# Side-chain requirements of a nanobody interface with a Nitrososphaera protein

The surface that the nanobody covers on its target, a Nitrososphaera output domain-containing protein, is mostly helical, with hydrophobic side chains interspersed among polar and charged ones.

Target sequence: MFQTNISVLVDAMLQNVRATLGREAYDVVMSKIIGDYFGESMDIREAIMCRPELFETAFLELLGQMGIILLSKSLAETCPESIGMQYSKRGDFARYITALYST

Starting nanobody sequence: QVQLQESGGGLVQPGGSLRLSCAASGSISSSDLVGWYRQAPGKQREPVAISISGGATEYAEPVKGRFTISRDNAQNKVYLQMNSLKPEDTAVYYCWLFNVRTAEDSWGQGTQVTVSS

Backbone model:
Amino acid sequence: MFQTNISVLVDAMLQNVRATLGREAYDVVMSKIIGDYFGESMDIREAIMCRPELFETAFLELLGQMGIILLSKSLAETCPESIGMQYSKRGDFARYITALYST
Amino acid sequence: QVQLQESGGGLVQPGGSLRLSCAASGSISSSDLVGWYRQAPGKQREPVAISISGGATEYAEPVKGRFTISRDNAQNKVYLQMNSLKPEDTAVYYCWLFNVRTAEDSWGQGTQVTVSS
Repeated sequence: MFQTNISVLVDAMLQNVRATLGREAYDVVMSKIIGDYFGESMDIREAIMCRPELFETAFLELLGQMGIILLSKSLAETCPESIGMQYSKRGDFARYITALYST
Repeated sequence: QVQLQESGGGLVQPGGSLRLSCAASGSISSSDLVGWYRQAPGKQREPVAISISGGATEYAEPVKGRFTISRDNAQNKVYLQMNSLKPEDTAVYYCWLFNVRTAEDSWGQGTQVTVSS
């Protein structure tokens, strides 16, 4: 239970989201999420790791149901087989992040 | 403030094809996200296809291999080519744009697609 896989998976997921959206759209979306839902100084990795439900809410409020497609792709490309979780709806992201803390 | 207007909907037989167009009143940047949603009678609006920066595309599972999104940024247009249409594709189709400059989305008013014998 001392593996650091939560941080590695969050970084990998963010790289996939960035590759999917493109740099400019990614920068705008993440900046808007931090500015509107968190604090201006909070790092996006910290936001996801500490408040995954709020991050997911912010992401989906900004991008709507298209955000589900984007998160599904990003998680499918980074999700360890041992988790066995399928992302398909609002709430699955927060459950995924929470489950990583239990491994 | 970008306005979106869809066209190209109509009645088509199963197995047929339609091409939807979406005209934007302002410039579409190559960094903007554009896409299509649909809403079938009695159901919630759902995403169908998205075109992202760099020209990559993603699709909802029920339409993969049958639908193709494309964009013409010089003409401020977005398209959805729909092939091998099924009755389950019957819906109002909405054009969607996320403007990276303003971080706001825009919606068209929708165009009806009906797939029926």

All structures and binding effects described here are computed, not measured. Residues are numbered sequentially along each chain, not by an antibody convention. Each design introduces mutations into the nanobody that is the running best at that point.

1. The mutations p.Gly35Leu and p.Asp105Ser replace a CDR1 glycine that grazes target Met66 and a CDR3 aspartate with no stable target contact. Relative to the starting nanobody, predicted binding improves, and both are carried forward. Leu35 rests against target Gln65 and Met66, and binder Trp96 and Phe98 gain contacts, although binder Tyr37 loses its hold on Met66. Leucine plausibly fills space that glycine leaves empty, but the two mutations cannot be credited separately.

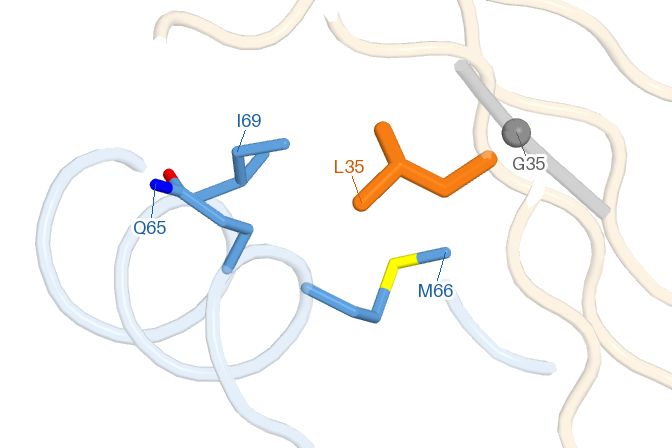
The site of p.Gly35Leu, with the old residue in gray, the new one in orange, and target Gln65, Met66 and Ile69 in blue. In every panel, a dashed line is a polar contact in that particular model; a bond that most other predictions lack is treated as absent in the text.

2. In CDR3, p.Phe98Lys replaces a ring lying against target Val28, Val29, Leu62 and Leu63, while p.Ser105Leu replaces a serine that brushes Leu62. The variant's predicted engagement with the target fades sharply. It cannot be placed reliably on the target. A charge among these hydrophobic residues is a likely cause, though Leu105 may contribute.

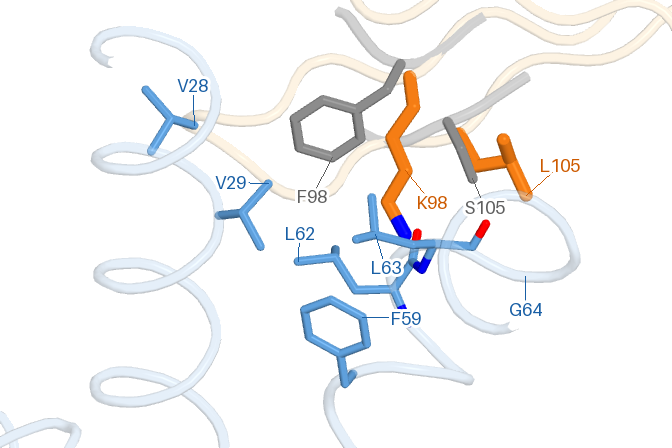
The mutations p.Phe98Lys and p.Ser105Leu, superimposed on the earlier pose, with target Val28, Val29, Leu62 and Leu63.

3. This design combines p.Leu35Gly, at a residue touching target Gln65 and Met66, with p.Ser53Ile, at a CDR2 serine hydrogen-bonded to the backbone of target Leu21. The computed effect on binding is strongly negative. Gly35 only skims Met66 and Ile53 finds no lasting partner, although binder Tyr37 regains its Met66 contacts. Either the vacated space or the lost hydrogen bond could be responsible.

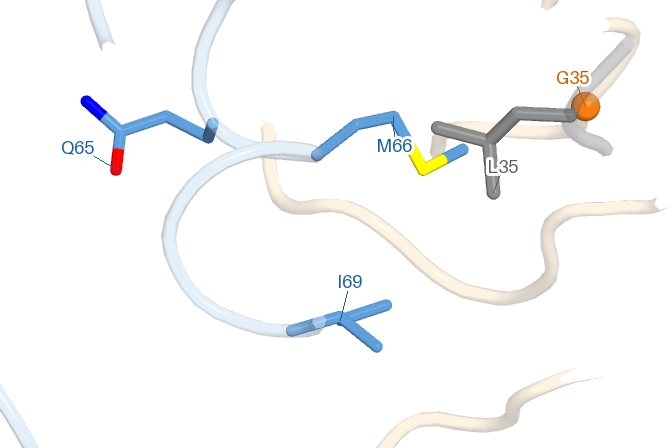
The site of p.Leu35Gly, with target Gln65, Met66 and Ile69.

4. In CDR1, p.Leu33Pro replaces a leucine in contact with target Leu21 and Met66. Given this mutation, the variant is expected to surpass the running best in binding the target, and Pro33 is retained. Proline meets target Leu21 and Ala25, and binder Trp96 gains a hydrogen bond to the backbone of target Leu63, while binder Leu35 and Val100 lose some contact. The compact ring may suit this surface and stiffen the loop.

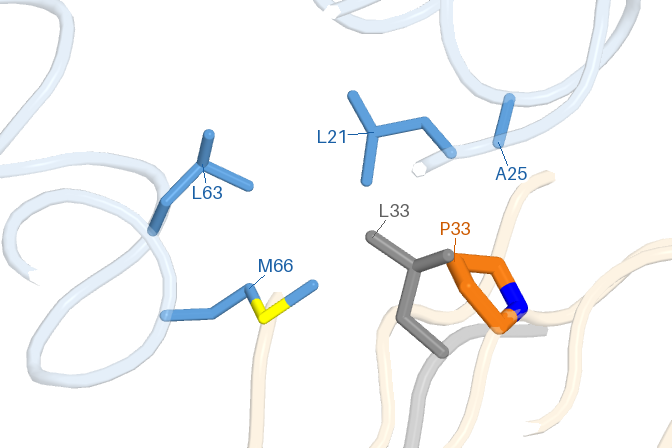
The site of p.Leu33Pro, with target Leu21, Ala25, Leu63 and Met66.

5. The mutation p.Phe98Leu puts an aliphatic side chain in place of the ring spanning target Val28, Val29, Leu62 and Leu63. Relative to the running best, modelled binding deteriorates. Leu98 touches target Ala25 and Val29 but no longer the rest of that patch, suggesting that size matters here as well as hydrophobicity.

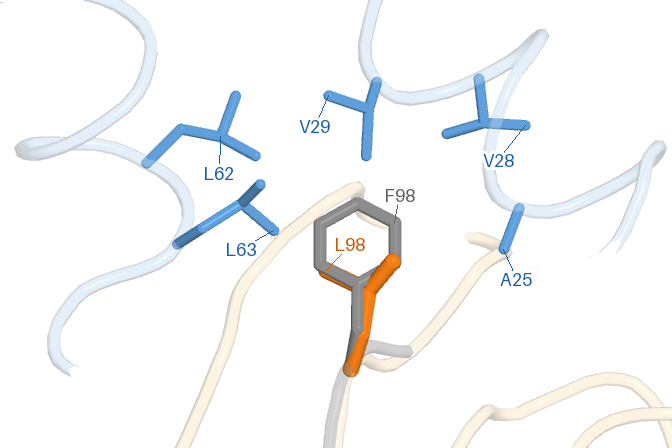
The site of p.Phe98Leu, with target Ala25, Val28, Val29, Leu62 and Leu63.

6. The pair p.Ser53Arg and p.Ser105Met replaces one serine that lightly touches target Gly22 and Arg23 and another hydrogen-bonded to the backbone of target Leu62. The variant's engagement is predicted to weaken greatly. Arg53 forms a salt bridge with target Glu24 and Met105 meets target Leu63, but the hydrogen bonds from binder Ser105 and Trp96 disappear. The new contacts apparently do not repay the cost of fitting larger side chains at one or both sites.

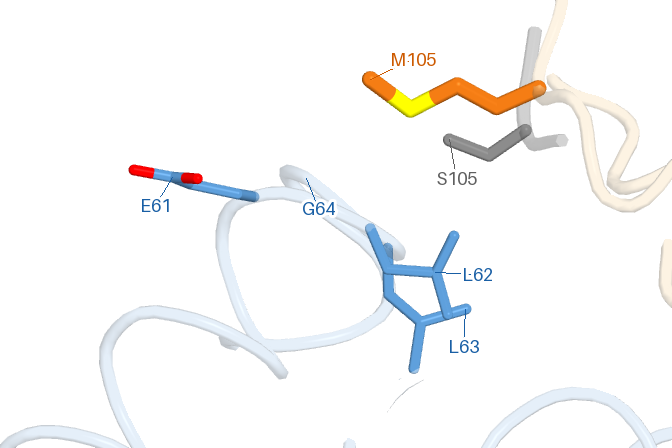
The site of p.Ser105Met, with target Glu61, Leu62, Leu63 and Gly64.

7. With p.Phe98Thr, a small, branched, polar residue replaces the ring that contacts target Val28, Val29, Leu62 and Leu63. The predicted effect on binding is strongly negative. No dependable complex emerges, probably because threonine is too short and too polar to cover this patch.

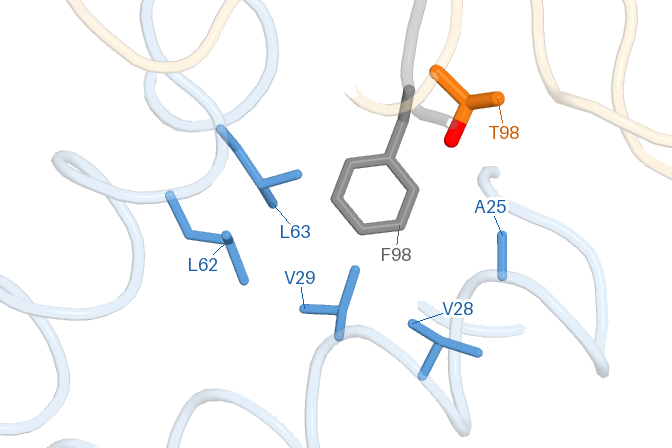
The mutation p.Phe98Thr, superimposed on the earlier pose, with target Val28, Val29, Leu62 and Leu63.

8. The mutation p.Ser105Phe replaces the serine bonded to the backbone of target Leu62. Given this change, the variant is expected to fall far short of the running best in binding. Phe105 lies along target Leu62, Leu63 and Gly64, but has no hydroxyl to offer. The site seems to prefer a small hydrogen-bonding residue to added nonpolar bulk.

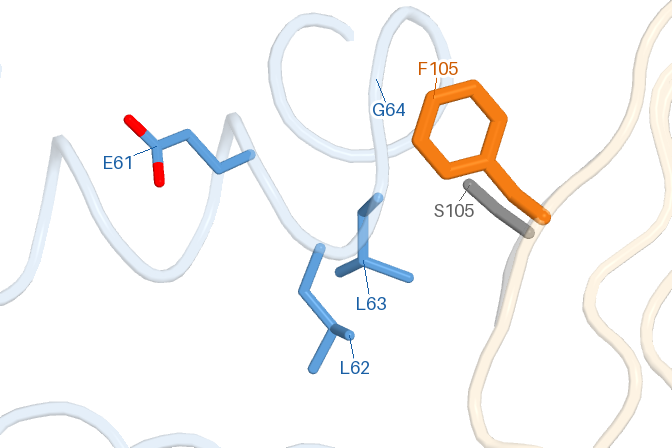
The site of p.Ser105Phe, with target Glu61, Leu62, Leu63 and Gly64.

9. Here p.Ser31Ala alters a CDR1 serine that touches and hydrogen-bonds to target Glu24, and p.Phe98Ser alters the ring on the target's valine and leucine patch. Relative to the running best, computed binding deteriorates severely. The binding geometry is uncertain. Loss of the ring could suffice, by analogy with design 7, so the role of Ala31 is unresolved.

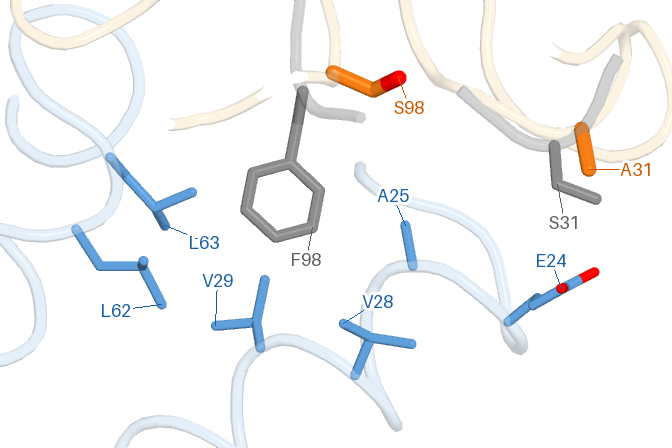
The mutations p.Phe98Ser and p.Ser31Ala, superimposed on the earlier pose, with target Glu24, Val28, Val29, Leu62 and Leu63.

10. The mutation p.Leu35Ile exchanges the leucine resting on target Met66 for its isomer. The variant's modelled engagement fades steeply. Ile35 still touches Met66, while binder Trp96 loses its hydrogen bond to target Leu63. Branching nearer the backbone may disturb neighbouring residues, but the contacts do not fully explain so large a loss.

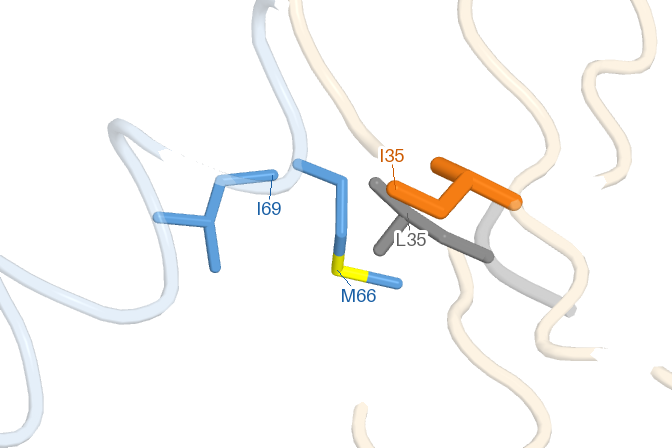
The site of p.Leu35Ile, with target Met66 and Ile69.

11. In CDR2, p.Ile52Phe enlarges a residue that contacts target Leu21. The predicted effect on binding is positive, and Phe52 joins the running best. The ring reaches target Thr20, Leu21 and Met66, and binder Ser53 forms a backbone-to-backbone hydrogen bond with Leu21. Binder Leu35 shifts from Met66 to target Gln65, and binder Ile50 gains target Ile69. Bridging the two helical segments probably outweighs the accompanying loss of the hydrogen bond from binder Trp96, which thus appears dispensable.

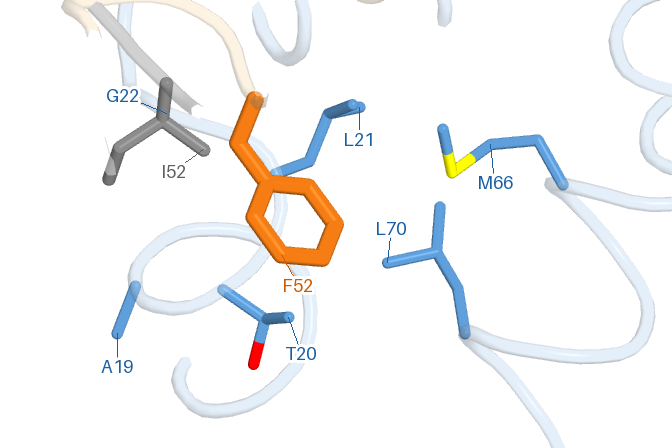
The site of p.Ile52Phe, with target Thr20, Leu21, Met66 and Leu70.

12. In CDR3, p.Trp96Tyr replaces an indole set against target Leu63 and Met66. Given this mutation, the variant is expected to bind far less well than the running best. Tyr96 keeps Met66 and hydrogen-bonds to the Leu63 backbone, but loses the nonpolar contact with that leucine. The breadth of the indole seems to matter more than a hydrogen bond.

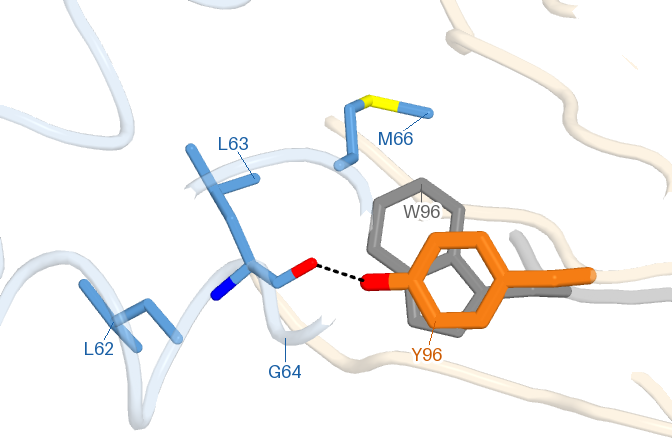
The site of p.Trp96Tyr, with target Leu62, Leu63, Gly64 and Met66.

13. The pair p.Leu35Gly and p.Ser53Ile recurs, now with Leu35 touching target Gln65 and Ile69, and Ser53 bonded to the target's Leu21 backbone while contacting its Gly22 and Ala25. Relative to the running best, predicted binding deteriorates greatly. No reliable arrangement is found. A cavity at position 35, crowding at position 53, or both may be at work.

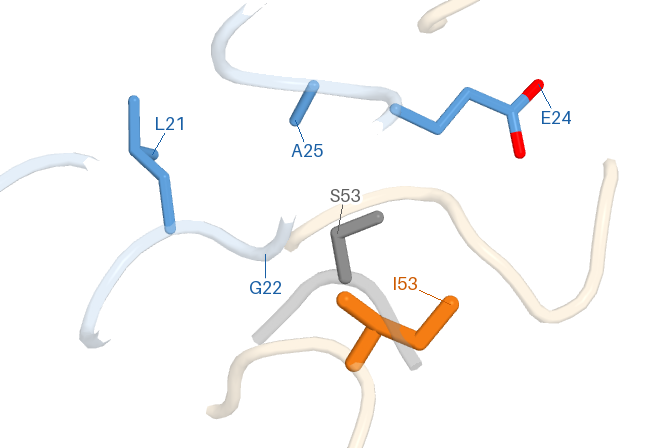
The site of p.Ser53Ile, with target Leu21, Gly22, Glu24 and Ala25.

14. The mutations p.Phe52Leu and p.Phe98Tyr alter one ring on target Thr20, Leu21 and Met66 and another on target Val28, Val29, Leu62 and Leu63. The variant's computed engagement drops sharply. Its position on the target is unresolved. Leucine may lack the reach of phenylalanine, and the tyrosine hydroxyl may be ill suited to a nonpolar patch, but neither effect is isolated.

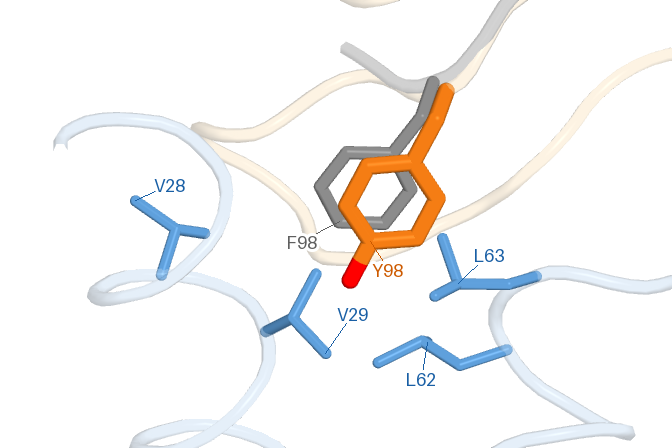
The mutation p.Phe98Tyr, superimposed on the earlier pose, with target Val28, Val29, Leu62 and Leu63.

15. This design joins p.Ser31Asp, at the hydrogen bond to target Glu24, with p.Ser53Val, at the serine adjoining target Leu21, Gly22 and Ala25. The modelled effect on binding is strongly negative. No contacts can be assigned with confidence. Aspartate may repel Glu24, and branched valine may hinder the close approach of the two backbones.

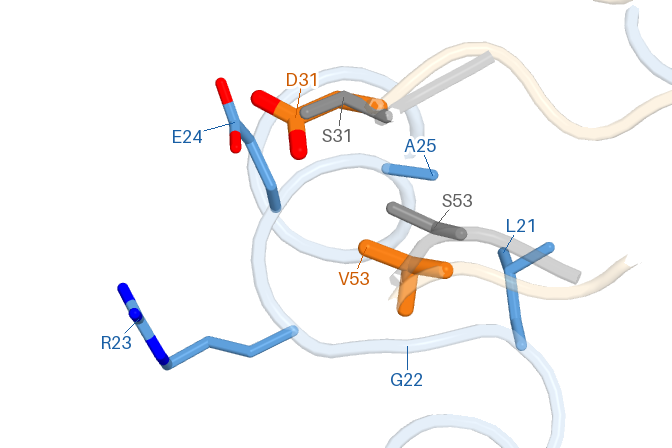
The mutations p.Ser53Val and p.Ser31Asp, superimposed on the earlier pose, with target Leu21, Gly22, Glu24 and Ala25.

16. The mutation p.Ser31Tyr changes only the serine bonded to target Glu24. Given this change, the variant is expected to fall far below the running best in binding. The complex cannot be modelled convincingly. Tyrosine retains a hydroxyl, but its bulky ring probably carries it too far out to reproduce the serine's bond.

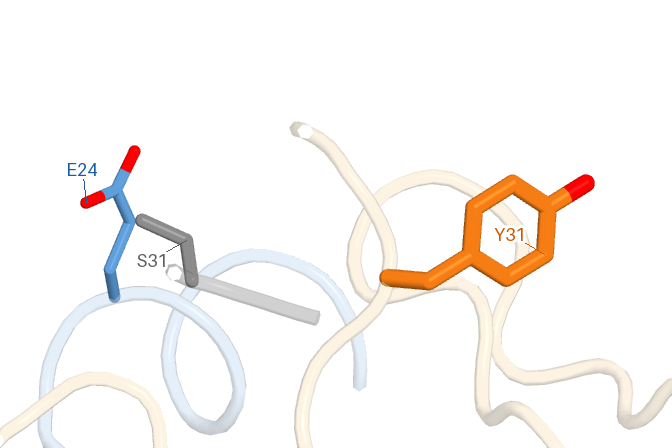
The mutation p.Ser31Tyr, superimposed on the earlier pose, with target Glu24.

The best overall is design 11, which carries p.Leu33Pro, p.Gly35Leu, p.Ile52Phe and p.Asp105Ser. Its interface is modelled with confidence, and it is predicted to bind far better than the starting nanobody.

Final sequence: QVQLQESGGGLVQPGGSLRLSCAASGSISSSDPVLWYRQAPGKQREPVAISFSGGATEYAEPVKGRFTISRDNAQNKVYLQMNSLKPEDTAVYYCWLFNVRTAESSWGQGTQVTVSS

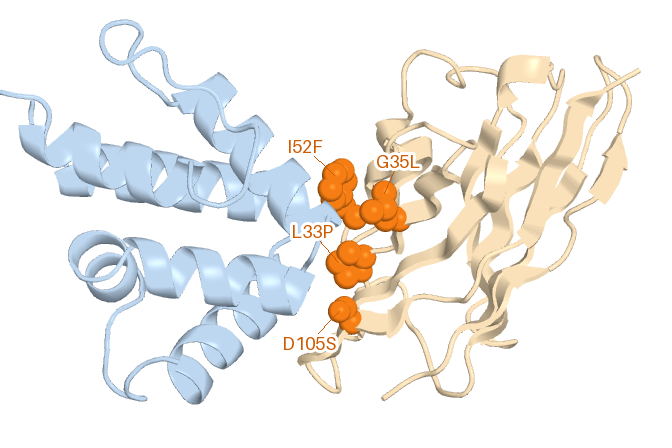
The whole final complex, with the target in pale blue, the nanobody in pale orange, and side chains that differ from the start as orange spheres.

The predictions favor a binder that covers this target's hydrophobic surface with large aromatic side chains: Phe98 over target Val28, Val29, Leu62 and Leu63, Trp96 over target Leu63 and Met66, and Phe52 across target Thr20, Leu21 and Met66. In CDR1 they favor a compact proline at position 33 and a leucine at position 35. Small polar residues complete the interface, with binder Ser31 bonding to target Glu24, and binder Ser53 and Ser105 to the target backbone at Leu21 and Leu62, respectively. Binder Glu58 keeps a salt bridge with target Lys73, although no design tests its importance.

The predictions disfavor smaller or polar residues at binder position 98, tyrosine at 96, isoleucine at 35, and bulky rings at 31 and 105. Glycine at 35 and larger residues at 53 also appear unfavorable, though only paired mutations support this. Added contacts alone do not ensure better predicted binding: bulk is favored where it spans the hydrophobic surface, and disfavored where it displaces a hydrogen-bonding serine.